# Reading a nanobody interface with a Vagococcus SseB domain protein

The starting design is a 124-residue nanobody set against an SseB protein N-terminal domain-containing protein from Vagococcus. All structures and effects here come from computer prediction, and real binding may differ.

Target, possibly a single domain of the protein: MFKELETELKTAEPKDFLTLLKEKEISDYKGYLLFNLTNIESNFYQNLEFLKDDDIWLQEELKDYAIVAQTIDNDYVLATDTSVLVIPYSLNKKDSEFFELSSIDFFIQLEEKNLNSNILAS

Starting nanobody: QVQLVESGGGLVQPGGSLRLSCAASGFTLSKYYMGWFRQDPGKEREFVAALASKTGFTAYADSVKGRFTISRDNAKNTLYLQMNNPKPEDTAVYYCARIDDTVLRFGPESFDYWGQGTQVTVSS

Residues are numbered sequentially along each chain, without an antibody numbering scheme. The nanobody sits along a target strand made of Glu97, Phe98 and Phe99. CDR1 and CDR2 gather around the target's Glu100, just past that strand, while CDR3 lies against the strand and reaches Lys94, Ser96 and Asn116. The framework residues Asp62 and Lys65 form salt bridges with the target's Lys93 and Glu61, respectively.

Each round edits the template, meaning the best design so far, and is judged against it.

## CDR3 and the CDR1 edge

In round 1, F106Y adds a hydroxyl to a CDR3 ring that rests against the target's Lys94 and Ser96. Does the binder become less sticky? Yes, it is predicted to be far less sticky, and the template stays. The variant has no reliable placement on the target. The site may lack room for the hydroxyl, or a partner to repay its loss of water.

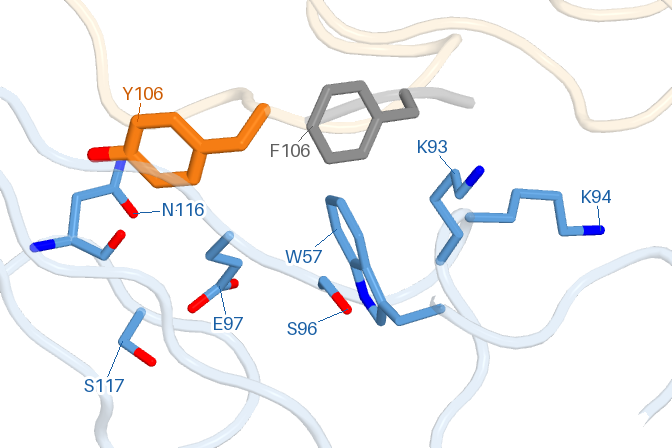
F106Y laid onto the template's pose near target Lys94 and Ser96, with the old side chain gray, the new one orange and target residues blue. Each close-up shows one of several predicted models, with close polar atoms joined by dashes; the text counts only contacts that most of the models share.

Round 2 makes S110D, at a CDR3 serine with no lasting target contact. Would it hurt binding? No, it is expected to help, and the variant becomes the template. Asp110 also stays clear of the target, so contacts do not explain the gain. An effect on loop shape is one possibility.

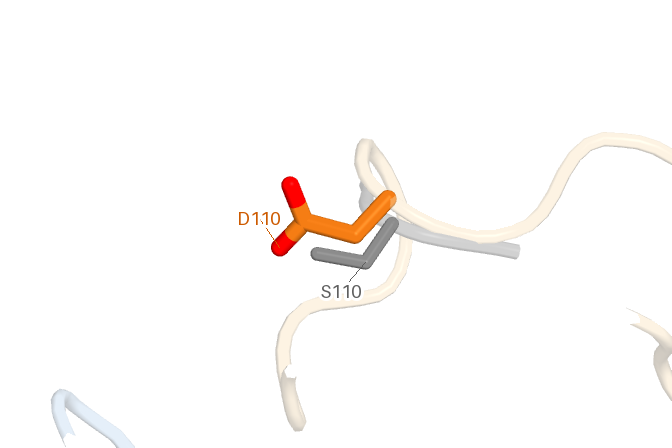
S110D, with no target residue close enough to draw.

Round 3 brings Y33H to CDR1, where the tyrosine leans on the target's Glu100. Is the binder improved? It appears so in the prediction, and His33 is carried forward. It still leans on Glu100, although the binder's Ser53 loses a backbone hydrogen bond to that residue. A smaller polar ring may fit better beside the carboxylate.

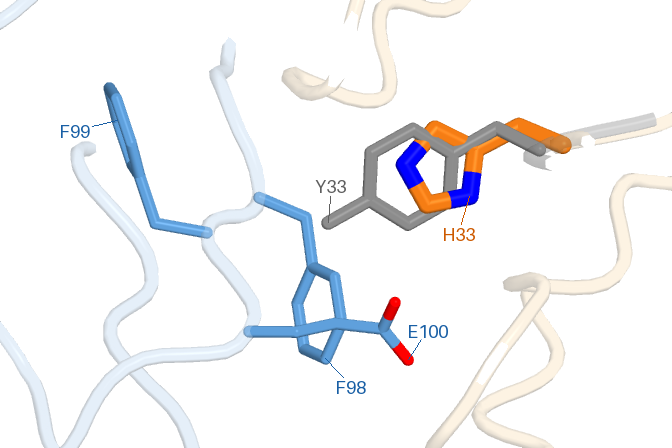
Y33H with target Phe98, Phe99 and Glu100.

## Around the target's Phe98 and Asn116

The binder's Phe57, in CDR2, lies against the target's Trp57 and Phe98. How would you characterise the effect of F57L in round 4? Predicted binding is badly impaired, so the edit is dropped. Leu57 keeps the contact with Phe98 but misses Trp57. Leucine is also hydrophobic, which suggests that shape matters here as well.

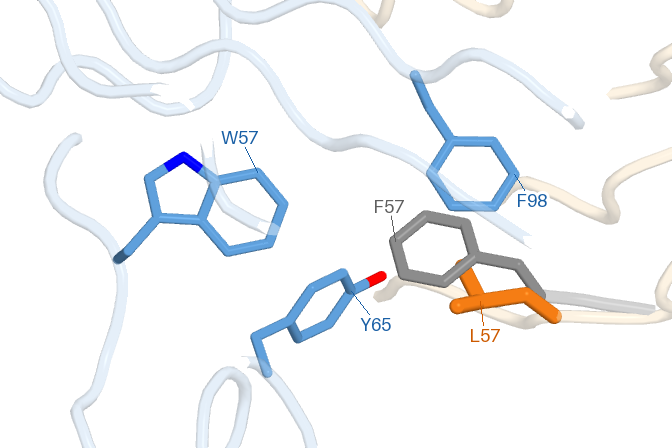
F57L with target Trp57, Tyr65 and Phe98.

The binder's Asp101 hydrogen-bonds to the target's Asn116. Suppose round 5 swaps in D101S: is that an upgrade? Yes, a predicted upgrade, and it joins the template. Ser101 keeps the bond, the binder's Arg105 gains another to Asn116, and the binder's Phe47 now meets the target's Lys94. Shedding a negative charge near an acidic target may let the loop settle closer.

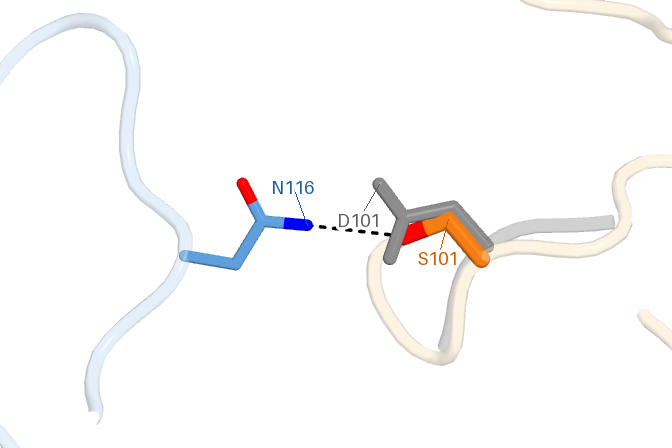
D101S with target Asn116.

Round 6 tries F57M, again replacing the ring that touches the target's Trp57 and Phe98. Is the binder less sticky now? No, it is modelled as about equally sticky, and the template keeps Phe57. Met57 touches only Phe98, and the binder's Phe47 loses Lys94. Since leucine also misses Trp57, that lost contact cannot alone explain round 4. Methionine's flexible, unbranched chain may adapt where leucine's fork cannot.

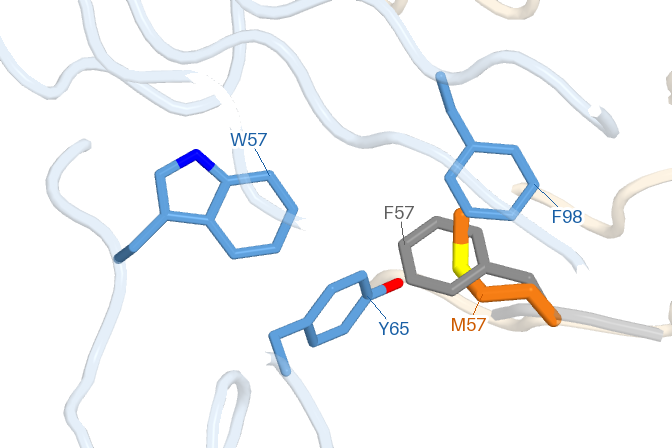
F57M with target Trp57, Tyr65 and Phe98.

In round 7, F57Y adds a hydroxyl to that same ring against the target's Trp57 and Phe98. Would this hurt? Yes, it is predicted to hurt greatly, and Phe57 stays. No dependable binding arrangement emerges. Taken together, the three replacements suggest a snug nonpolar site that tolerates a pliable chain but neither leucine's branching nor a polar tip.

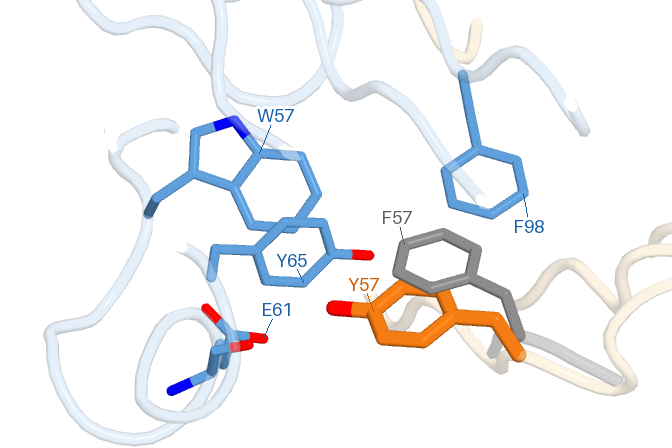
F57Y overlaid on the template's pose, with target Trp57, Glu61, Tyr65 and Phe98.

## Along the strand and its flanking loops

The binder's Arg105 lies along the target's Glu97, forms a salt bridge with it, and hydrogen-bonds to the backbone and side chain of Asn116. Is the binder improved by R105L in round 8? It appears not: computed binding worsens sharply, and the edit is discarded. The position of the binder becomes uncertain. Leucine has neither charge nor side-chain hydrogen-bond donors, so it probably leaves this polar patch unsatisfied.

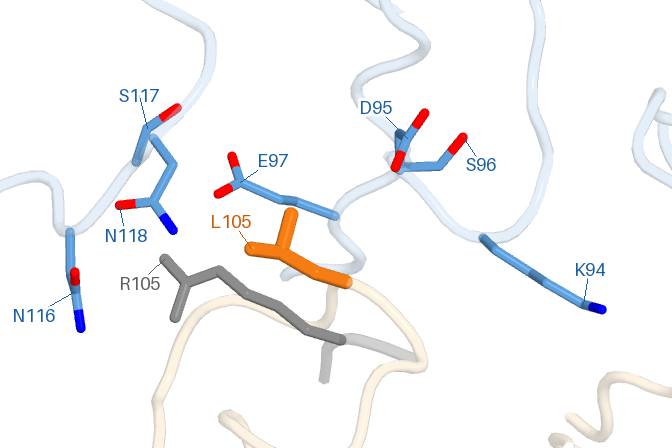
R105L overlaid on the template's pose, with target Glu97, Asn116 and their neighbours.

Round 9 combines S53T, G56D, S101D and L104S. In the template, Ser53 hydrogen-bonds to the target's Glu100, Gly56 grazes it, and Ser101 bonds to Asn116. Leu104 rests on the target's Phe98 and pairs with it backbone to backbone. What happens to binding? It is predicted to be severely impaired, with no trustworthy pose, and the set is dropped. Acid near Glu100, less hydrophobic cover for Phe98 and the reversal of round 5 could all contribute.

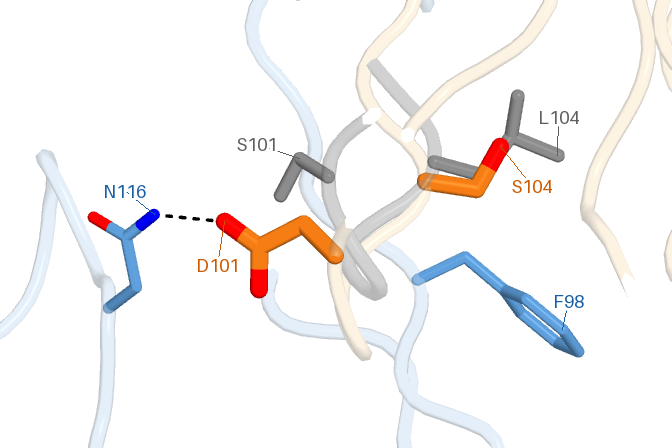
L104S and S101D with target Phe98 and Asn116.

Suppose round 10 introduces A52V, T55F, A59R and S101G. Ala52 touches the target's Phe98, Thr55 holds Glu100 through backbone and side-chain hydrogen bonds, Ala59 has no regular contact, and Ser101 bonds to Asn116. Would that be an upgrade? No, a large predicted downgrade, so the template stands. The complex cannot be placed with confidence. Extra bulk in CDR2 and the missing hydroxyls are plausible causes, though no edit is isolated.

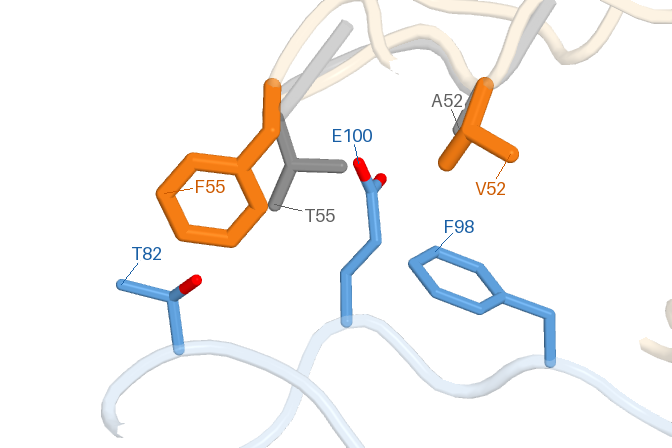
T55F and A52V laid onto the template's pose, with target Thr82, Phe98 and Glu100.

Round 11 makes F111Y, at a CDR3 ring with no persistent target contact. Does the binder become less sticky? No, its expected grip is about the same, and the template is retained. Tyr111 makes no steady contact either. The binder's Phe47 loses Lys94 and Arg105 loses its bond to the Asn116 side chain, suggesting that these contacts are dispensable.

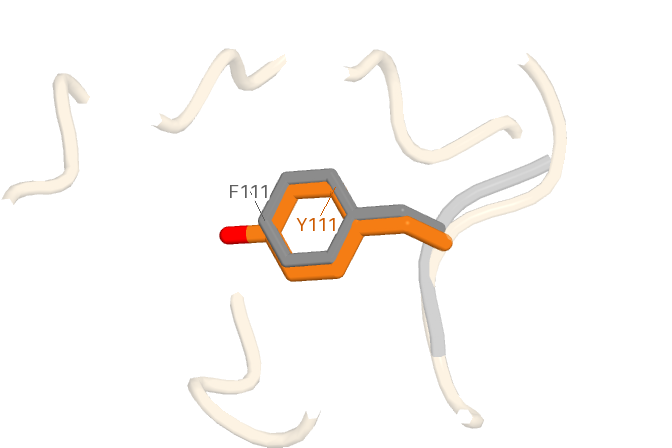
F111Y, with no target residue within drawing range.

Round 12 brings G56T, F57S, L104N and R105F. The binder's Gly56 brushes the target's Glu100, Phe57 touches Trp57 and Phe98, Leu104 lies on Phe98, and Arg105 links Glu97 and Asn116. Would these edits hurt? Yes, heavily in the prediction, and none is kept. No convincing pose is found. The set puts polar groups beside an aromatic ring and an aromatic ring beside a charge, a likely mismatch whose parts cannot be weighed separately.

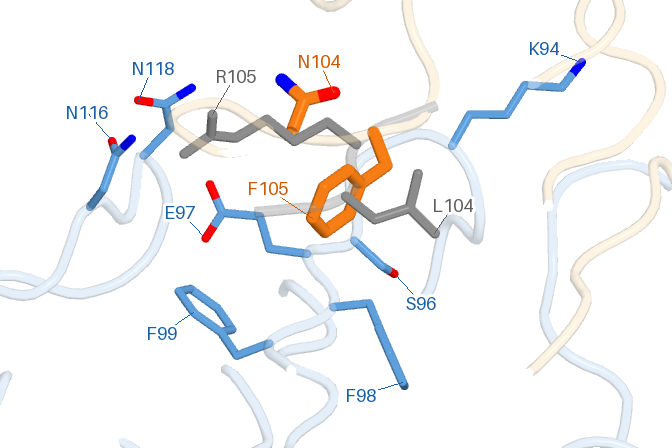
R105F and L104N overlaid on the template's pose, with target Glu97, Phe98, Phe99 and Asn116.

Round 13 combines K31D, F57M, I99S and F111Y. Of the old residues, only Phe57 steadily touches the target, at Trp57 and Phe98. Is the binder improved? It appears so in the model, and all four edits enter the template. Met57 touches Phe98, while the other three make no steady contact. The binder's Phe47 loses Lys94, Ser101 loses its bond to Asn116, and Arg105 keeps hold of Asn116 only through that residue's backbone. Contacts therefore do not explain the gain. F57M and F111Y were each about neutral alone, so it may come from K31D, I99S or the combination.

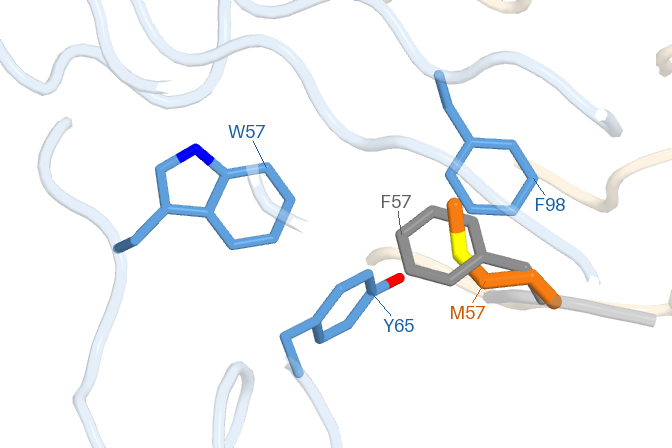
F57M with target Trp57, Tyr65 and Phe98.

## Between the target's Lys94 and Glu100

Round 14 makes T55S, T102M, R105Y and F106W. The binder's Thr55 bonds to the target's Glu100, Thr102 skims Phe98, Arg105 engages Glu97 and the Asn116 backbone, and Phe106 rests on Lys94 and Ser96. How does binding fare? It is computed to be greatly impaired, and the set is rejected. The variant has no well-defined placement. Losing the arginine and enlarging the ring at 106 echo rounds 8 and 1, although the blame cannot be divided.

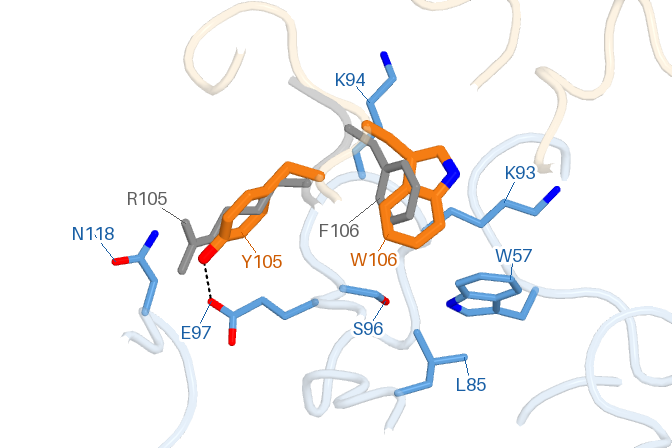
F106W and R105Y with target Lys94, Ser96, Glu97 and surrounding residues.

Suppose round 15 swaps in S53A, K54H, S101A and L104N. The binder's Ser53 and the backbone of Lys54 hydrogen-bond to the target's Glu100, Ser101 now only brushes Asn116, and Leu104 pairs with Phe98. Is that an upgrade? No, a steep predicted downgrade, leaving the template unchanged. The binding arrangement is unresolved. Removing a hydroxyl from beside Glu100 and placing an amide against Phe98 may both be costly.

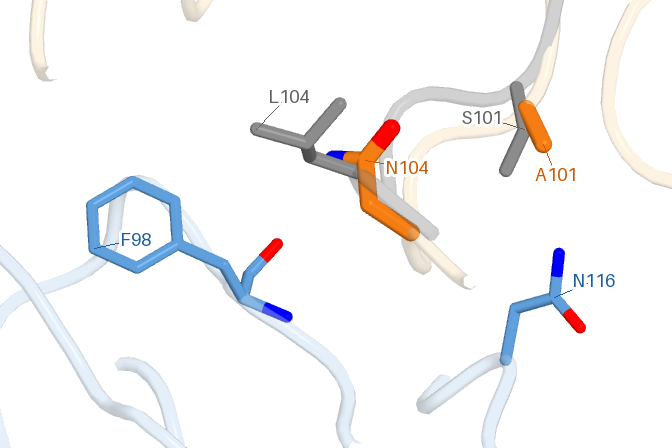
L104N and S101A laid onto the template's pose, with target Phe98 and Asn116.

Round 16 tries H33K, S53T, S101T and L104F. The binder's His33 leans on the target's Glu100, Ser53 bonds to it, Ser101 grazes Asn116, and Leu104 lies on Phe98. Does the binder become less sticky? Yes, much less by prediction, and these edits are set aside. No reliable pose remains. Lysine near glutamate and ring against ring look reasonable on paper, but the combined changes in size and shape may crowd the strand.

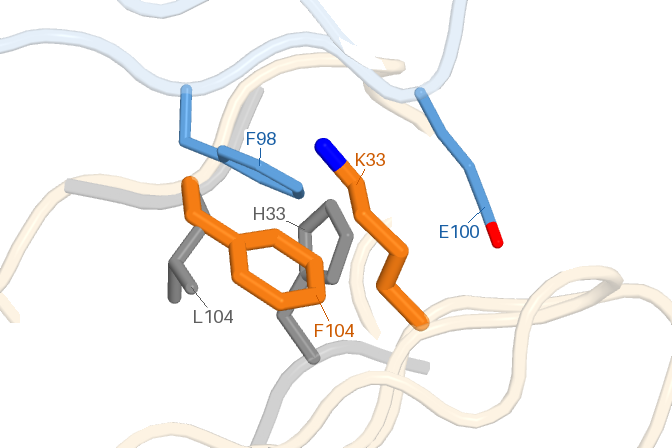
L104F and H33K with target Phe98 and Glu100.

In round 17, T55K replaces the CDR2 threonine that nestles against the target's Glu100 and hydrogen-bonds to it through both backbone and hydroxyl. Would it hurt? Yes, the predicted harm is large, and Thr55 stays. Lys55 keeps the backbone bond, but its side chain lies against the target's Thr82 and forms no salt bridge with Glu100. A short, well-placed donor seems to serve better than an opposite charge on a long chain.

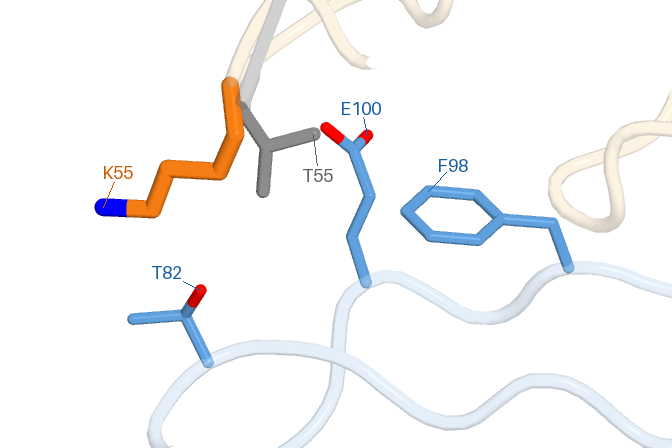
T55K with target Thr82, Phe98 and Glu100.

The binder's Val103 fits against the target's Glu97, Phe99 and Asn116. Is the binder improved by V103N in round 18? It appears not: modelled binding worsens greatly, and the valine is retained. Asn103 still touches Phe99 and bonds to the Asn116 backbone, while the binder's Ala52 gains contact with Glu100. The fit against Glu97 and Asn116 is lost, however, and the new hydrogen bond probably cannot pay for burying a polar amide.

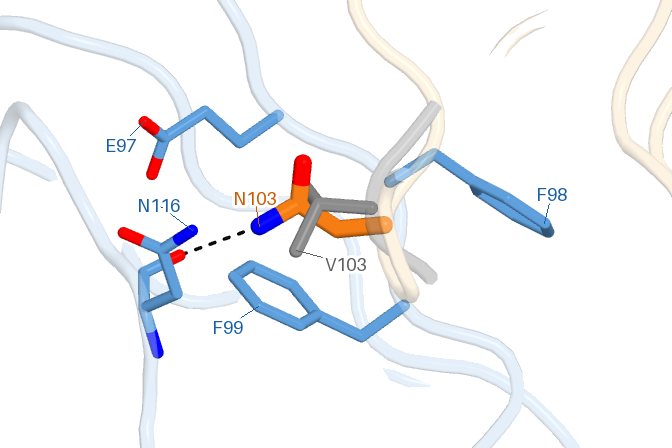
V103N with target Glu97, Phe98, Phe99 and Asn116.

## The whole interface

The best design is the template from round 13, carrying K31D, Y33H, F57M, I99S, D101S, S110D and F111Y. It has a confidently modelled interface and is predicted to bind far better than the start.

Final nanobody: QVQLVESGGGLVQPGGSLRLSCAASGFTLSDYHMGWFRQDPGKEREFVAALASKTGMTAYADSVKGRFTISRDNAKNTLYLQMNNPKPEDTAVYYCARSDSTVLRFGPEDYDYWGQGTQVTVSS

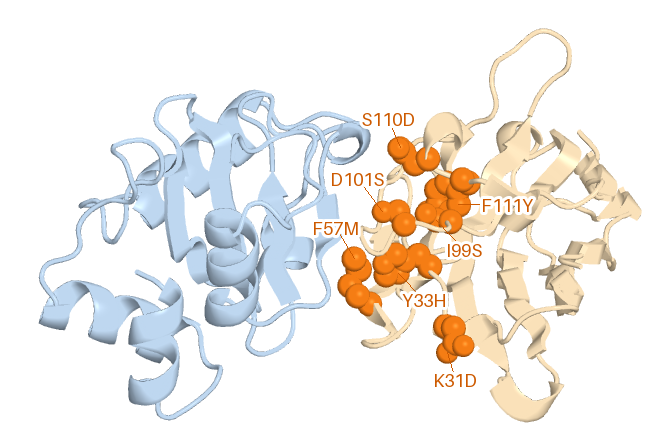
The final complex, with the target pale blue, the binder pale orange and side chains that differ from the start as orange spheres.

The predictions favor a binder that follows the target's strand and meets each side chain with matching chemistry. The target's Glu100 suits short hydroxyl donors at Ser53 and Thr55, backbone bonds from Lys54 and Thr55, and His33 alongside. The target's Phe98 suits nonpolar cover from Ala52, Leu104 and either methionine or phenylalanine at 57, with Leu104 also pairing through its backbone. Support for Ala52, Ser53, Lys54 and Leu104 rests on their contacts and on combined edits only.

In CDR3, the predictions also favor compact, hydrophobic Val103 against Phe99, positive Arg105 at Glu97 and Asn116, and Phe106 against Lys94 and Ser96. The framework salt bridges to Lys93 and Glu61 persist but go untested.

The choices to avoid are tyrosine at 57 or 106, leucine at 57 or 105, lysine at 55 and asparagine at 103. Predicted gains come instead from the margins, with serine in place of aspartate at 101, histidine at 33, and edits away from direct contact such as S110D.